Minibinder design against a bacterial TNT domain-containing protein

The target is a bacterial TNT domain-containing protein.

Target sequence: MLSRPCGFLKDPIKTSLSPGTKIDIYGYSTGYYASPVGTPAEMRALVPGYLERPHTVYEAVKPVDTLSGQAMPWFGQPGLGTQYKFTQSFETMLKRGIIREVDK

Starting binder sequence: QEYFNASKFIKENKLSIEEQLLLYILMQFDEEGDNFFNKKKTIKHFKILKKLNKKDKKFKKLLKDFMKTGSEEIEEELLKMFEEYLKKQ

Co-folded model of the target and the binder:
Amino acid sequence: MLSRPCGFLKDPIKTSLSPGTKIDIYGYSTGYYASPVGTPAEMRALVPGYLERPHTVYEAVKPVDTLSGQAMPWFGQPGLGTQYKFTQSFETMLKRGIIREVDK
Amino acid sequence: QEYFNASKFIKENKLSIEEQLLLYILMQFDEEGDNFFNKKKTIKHFKILKKLNKKDKKFKKLLKDFMKTGSEEIEEELLKMFEEYLKKQ
């Protein structure tokens, strides 16, 4: 039985991102969480210091399975933006040609 | 066993931002394996983490610095300090 992923308001659902879908992170390629590009910072409800982390945009090259749901409100932020949790890290997906890094 | 609901816990207990950050740290520490977020275990560990934060001036300072910077190195140190503290409980 899989543990409940962190930071979702409700249990997330399994979905597949189509090729061409763009996502971004404030973090490192060793992570697993992203949002659709353009999601406002306050809707991500990030740990306060996370906006200081590197910002990287990825694009799906192949269909990629992910968990999808709304970020819970916390840290004084409204949350409710879509967030994804992947089963593979971004660096693994890059190595496998599933995603590519793109310019902002 | 009952499932821990972080959003409900924050709201019902009116956790401060600092306490929410402690809950975040706990969730990173327990993000191992397939059995995370048992309600009783999570609340027990949260109380232990609050005690650490209250008693240890180094931990408290690092937590505030982490809040400002998002430093991965500080996050790792906080996790190590919590792990060591748990071994003593």

All structures here are computed, and every verdict on binding comes from a predicted score rather than a measurement.

Candidate 1. Y24Q and Q28P alter the binder's helix 2, where Tyr24 rests against target Val47, Trp74 and Phe75 and hydrogen-bonds to Tyr50, while Gln28 grazes target Cys6. Computed binding drops steeply, so the starting design stays. The binder shifts: Gln24 keeps the three nonpolar neighbours without the hydrogen bond, and Pro28 makes no lasting contact. Losing a ring or distorting the helix with proline could each be responsible.

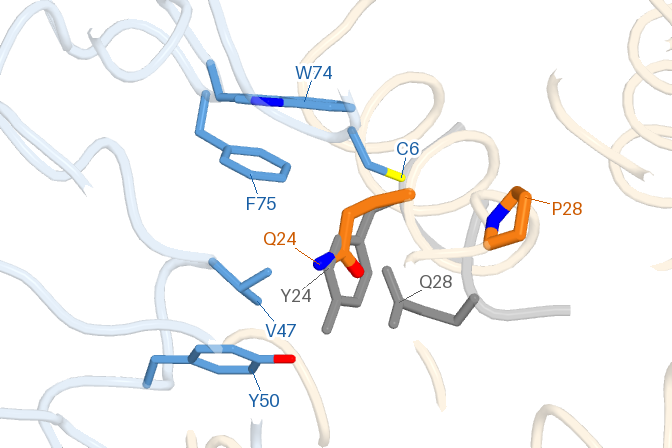
Y24Q and Q28P near target Cys6, Val47, Tyr50, Trp74 and Phe75, with old side chains gray, new ones orange and target residues blue. Only one of the repeated predictions is pictured each time, with dashes for its possible hydrogen bonds; the discussion ignores those that don't recur across predictions.

Candidate 2. I17M and E31Y replace helix 2 residues Ile17, which touches target Phe75, and Glu31, which has no stable partner in this model. The pair is predicted to be deleterious and is dropped. Met17 still meets Phe75 and Tyr31 reaches target Arg4 and Pro5, but binder Phe37 loses Arg4. The tyrosine may displace an existing contact, though neither swap is tested alone.

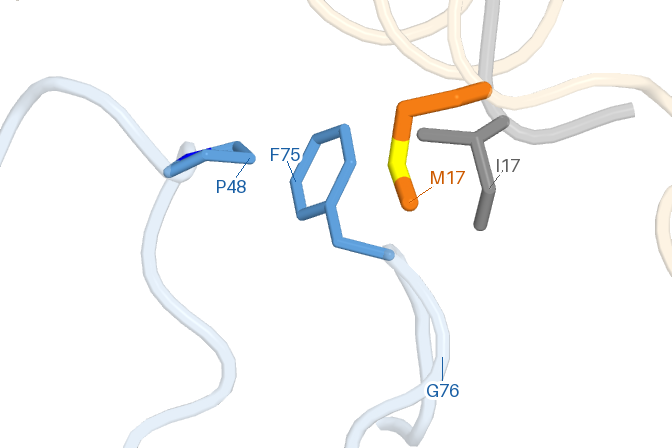
I17M near target Pro48, Phe75 and Gly76.

Candidate 3. M67Q and G70P change the binder's helix 4 and the following loop. Met67 lies against target Pro48 and forms a backbone hydrogen bond with Gly49; the backbone of Gly70 bonds to target Arg53. The predicted effect is strongly negative, and both are discarded. No reliable pose emerges. Proline may forbid the loop shape that glycine allows, or glutamine may be too polar beside Pro48.

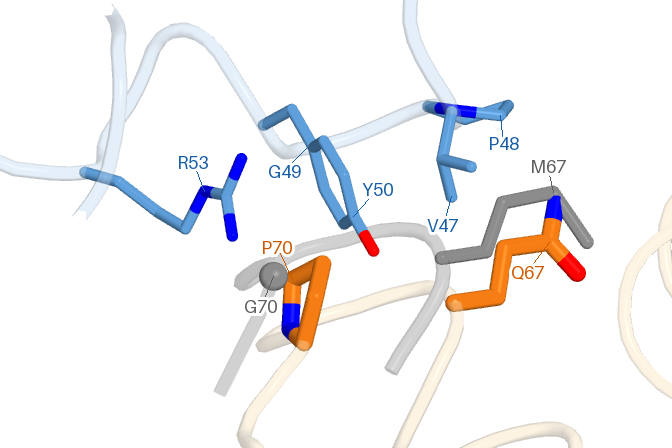
G70P and M67Q near target Val47, Pro48, Gly49, Tyr50 and Arg53.

Candidate 4. L21A and M27L shorten two helix 2 side chains: Leu21 contacts target Phe75, and Met27 contacts target Cys6 and Trp74. The result is inferior by the score and is not kept. In a shifted pose, Ala21 only brushes Phe75, Leu27 keeps Trp74 alone, and binder Phe37 leaves target Arg4. The shorter residues probably cover this nonpolar surface less well.

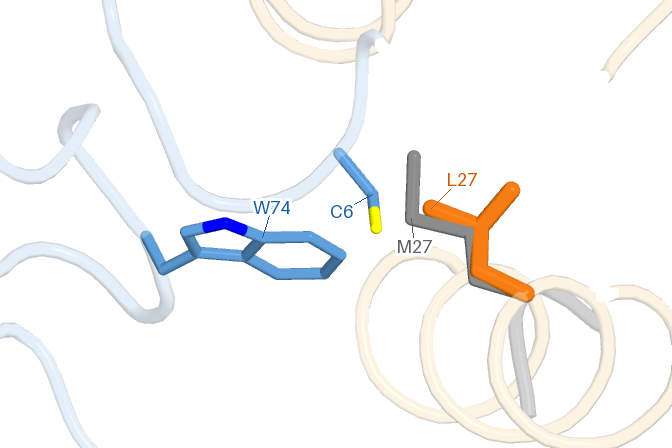
M27L beside target Cys6 and Trp74.

Candidate 5. Q20F is paired with F66V. Gln20, in helix 2, lies against target Trp74 and Phe75 and hydrogen-bonds to the Phe75 backbone; Phe66, in helix 4, covers target Val47 and Tyr50. This candidate is far less likely to bind, by the model, and is set aside. Its placement is uncertain. Phenylalanine cannot supply the side-chain hydrogen bond and valine offers less surface, so either swap might contribute.

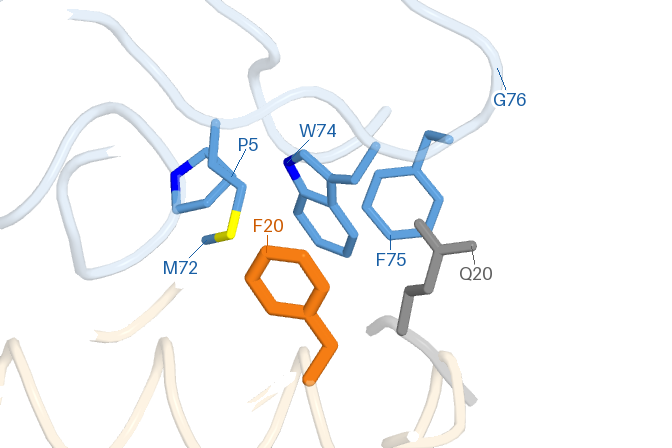
Q20F near target Pro5, Met72, Trp74, Phe75 and Gly76.

Candidate 6. Q20M alone replaces the glutamine that bonds to the target's Phe75 backbone. Computed binding falls sharply, leaving the starting design in place. Again the model finds no dependable pose. Methionine is similar in size but lacks the amide, which suggests that this position needs a hydrogen-bonding group even among aromatic neighbours.

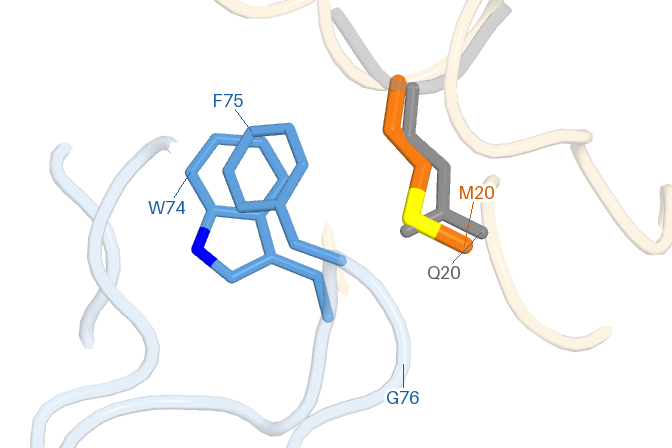
Q20M near target Trp74, Phe75 and Gly76.

Candidate 7. S71G removes a binder loop side chain that just grazes target Arg53. The swap is predicted to be neutral and is not adopted. Gly71 is equally marginal, so the serine apparently adds little.

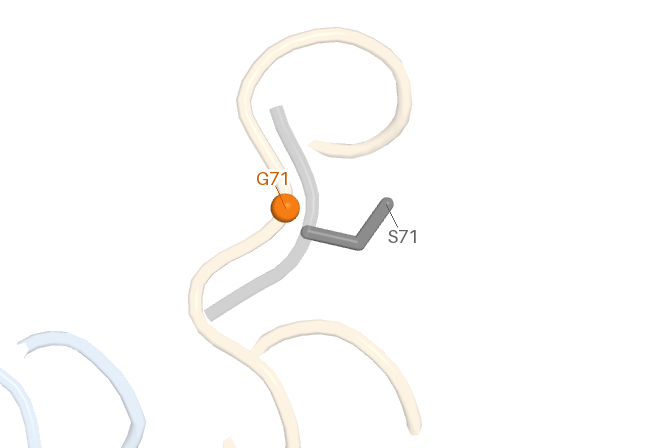
S71G, with no target residue close enough to draw.

Candidate 8. Y24F removes the hydroxyl from Tyr24, which bonds to target Tyr50 and sits against Val47, Trp74 and Phe75. D34G removes a loop side chain touching target Met1. Computed binding goes up, and this becomes the best design so far. Phe24 nestles against Val47, Tyr50 and Trp74, while Gly34 has no steady partner. The hydrogen bond seems dispensable when the ring stays, but the contacts do not show which swap brings the gain.

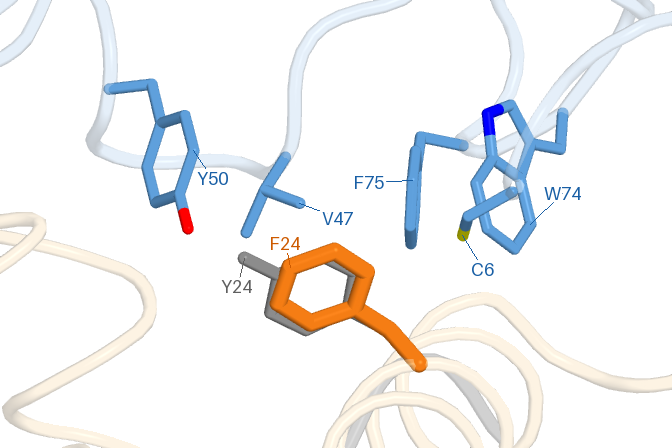
Y24F among target Cys6, Val47, Tyr50, Trp74 and Phe75.

Candidate 9. G34E puts an acid back in the binder loop, where Gly34 makes no lasting contact. Predicted binding is essentially unchanged, and glycine stays. Glu34 finds no partner either, so this position seems not to need glycine's flexibility.

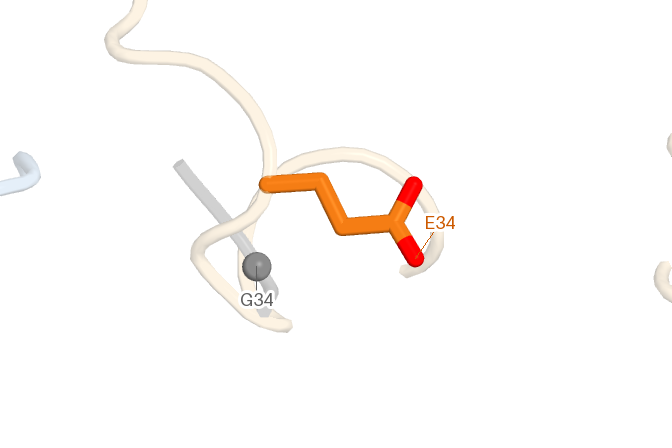
G34E with the old binder laid onto the new pose and no target residue close enough to draw.

Candidate 10. E72P changes the start of the binder's helix 5, where Glu72 leans on target Tyr28. The score is about level, so the swap is left out. Pro72 touches the same ring. Proline often fits a helix's first turn, and this contact appears not to require a charge.

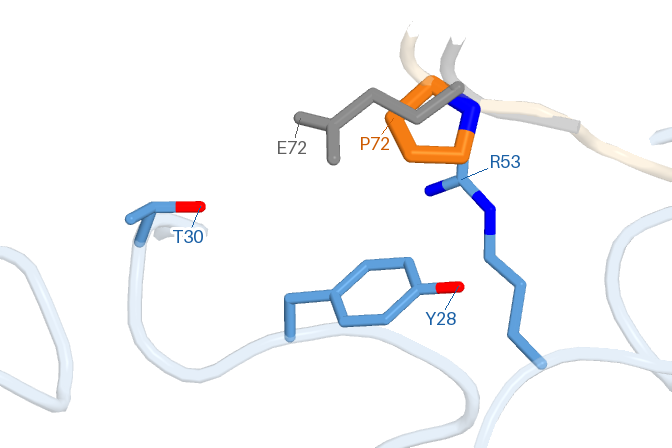
E72P near target Tyr28, Thr30 and Arg53.

Candidate 11. E32V and N35I replace Glu32, a helix 2 residue that skims target Met1, and Asn35, a loop residue without a stable contact. The predicted effect is neutral, and neither is retained. Binder Met27 picks up target Trp74 and binder Phe36 picks up target Arg4, but the new side chains engage nothing steadily, so their added nonpolar surface probably goes unused.

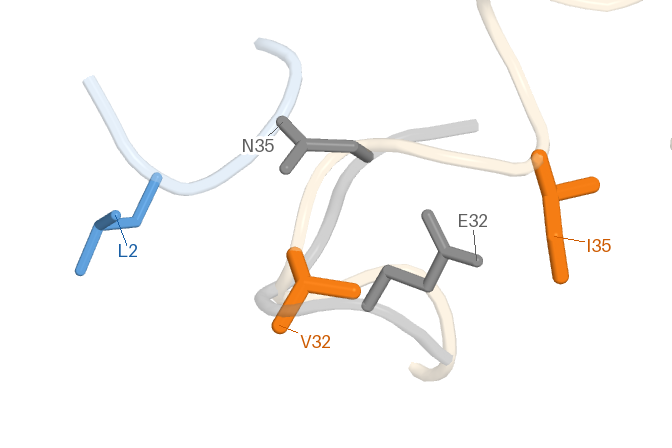
N35I and E32V near target Leu2, with the old binder laid onto the new pose.

Candidate 12. L63F enlarges a helix 4 residue with no steady target contact, and E72Q neutralises the glutamate against target Tyr28. Together they are predicted to be beneficial, and both enter the best design so far. Phe63 remains off the interface and Gln72 keeps Tyr28. Elsewhere, binder Leu21 gains target Val47 and Pro48, binder Phe36 gains target Arg4, and binder Met67 loses target Pro48 and Gly49. A subtle repacking may explain the gain, which cannot be assigned to either swap.

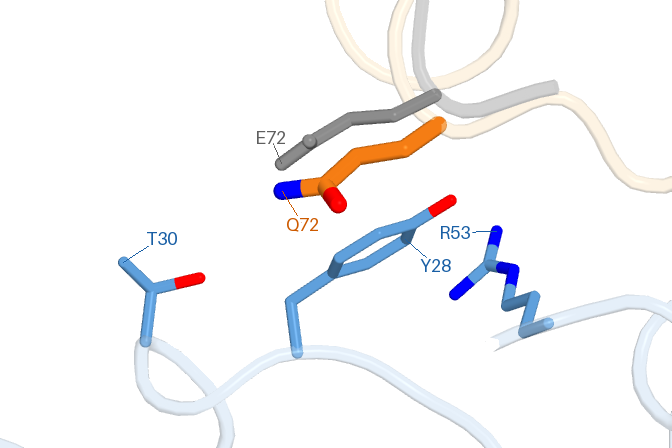
E72Q near target Tyr28, Thr30 and Arg53.

Candidate 13. N5D adds a negative charge just before the binder's helix 1, where Asn5 lightly touches target Leu9. The candidate is superior by the score and becomes the best design so far. Asp5 forms a salt bridge with target Arg4, while binder Phe36 loses that arginine. With only one swap made, the new charge pair is the likely cause.

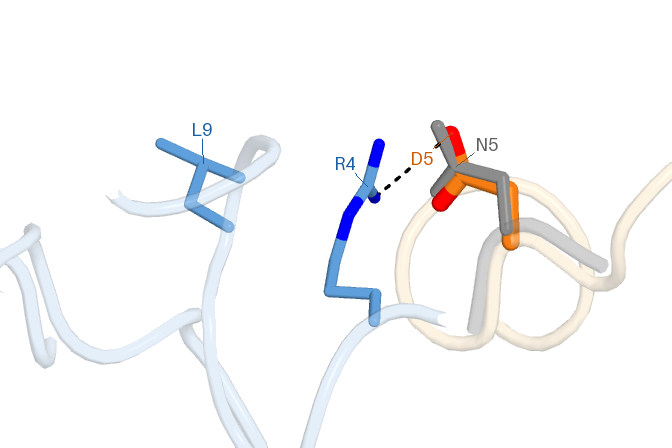
N5D beside target Arg4 and Leu9.

Candidate 14. M27Y and Q72G replace Met27, which sits against target Cys6 and Trp74, and Gln72, which touches target Tyr28. The model rates binding as far less likely, and the pair is dropped. The binder adopts a different pose, with Tyr27 on target Met72 and Gly72 forming a backbone hydrogen bond with target Thr30. The rigid ring may not fit methionine's space, though glycine could also loosen helix 5.

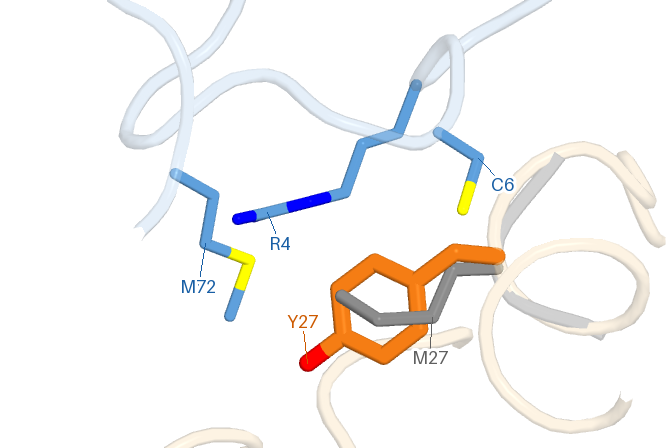
M27Y near target Arg4, Cys6 and Met72, with the old binder laid onto the new pose.

Candidate 15. S7M is combined with E31F. Ser7, in helix 1, touches target Met72. In the best design so far, Glu31 hydrogen-bonds to the target's Cys6 backbone and to Tyr33, rests against that tyrosine, and forms a salt bridge with Lys85. The swaps are predicted to be strongly deleterious and are discarded. Met7 spreads over target Leu9, Met72 and Pro73, but Phe31 holds no contact and binder Phe24 loses target Cys6. The lost polar network is the likelier cause, although it is not isolated.

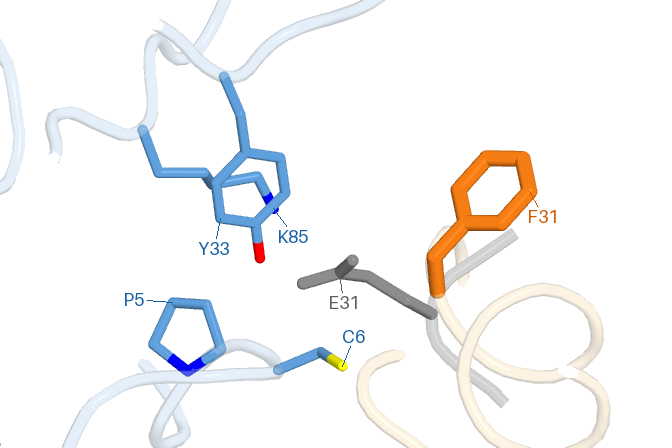
E31F near target Pro5, Cys6, Tyr33 and Lys85.

Candidate 16. I10E puts a charge in helix 1, where Ile10 rests on target Trp74. Computed binding goes down, so isoleucine stays. Glu10 loses Trp74 and only skims target Met72 and Pro73, although binder Ser7 gains target Leu9. A carboxylate is probably a poor cover for the tryptophan ring.

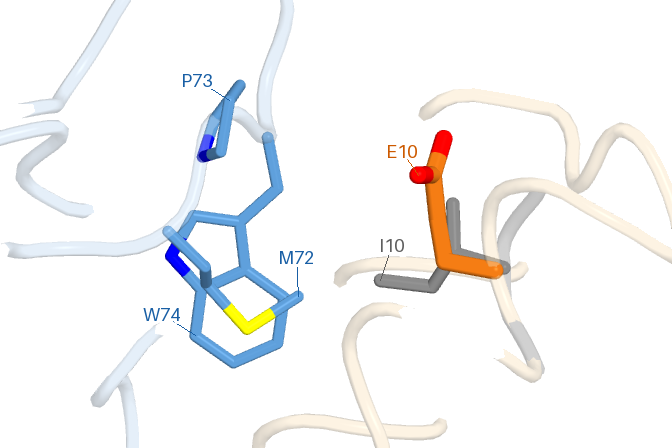
I10E near target Met72, Pro73 and Trp74.

Candidate 17. Y3L replaces a loop tyrosine touching target Leu2. F24Y restores the hydroxyl on Phe24, now surrounded by target Cys6, Val47, Tyr50, Trp74 and Phe75. The predicted effect is neutral, and neither is adopted. Leu3 merely brushes the target's first three residues, while Tyr24 keeps all five neighbours and regains the Tyr50 hydrogen bond. Either ring seems acceptable, unless the two swaps offset each other.

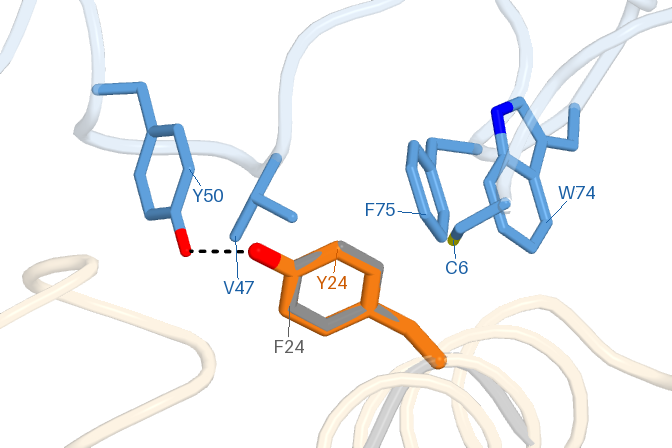
F24Y among target Cys6, Val47, Tyr50, Trp74 and Phe75.

The best design overall is candidate 13, carrying N5D, Y24F, D34G, L63F and E72Q. It has a confidently modelled interface and is far more likely to bind than the starting design, by the model.

Final binder sequence: QEYFDASKFIKENKLSIEEQLLLFILMQFDEEGGNFFNKKKTIKHFKILKKLNKKDKKFKKLFKDFMKTGSQEIEEELLKMFEEYLKKQ

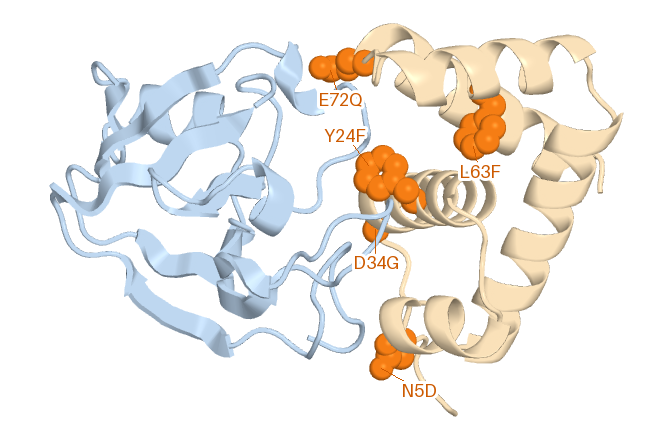
The final complex, with the target pale blue, the binder pale orange and side chains that differ from the start as orange spheres.

The predictions favor nonpolar cover for the target's Trp74, Phe75, Val47 and Tyr50. The binder supplies it through aliphatic Ile10, Ile17 and Leu21, flexible Met27, and aromatic rings at 24 and 66. They also favor well-placed polar partners: Gln20 for the target's Phe75 backbone, Asp5 for target Arg4, and Glu31 for target Tyr33, Lys85 and the Cys6 backbone. In the final model, binder Glu75 and the Gly70 backbone also hold target Arg53. Binder positions 34 and 71 appear tolerant.

The clearest things to avoid, by these predictions, are a nonpolar residue at binder position 20 and an acid at 10. Evidence from paired swaps also argues against aromatics at 27 or 31, smaller side chains at 21, 24, 27 or 66, and proline at 28 or 70.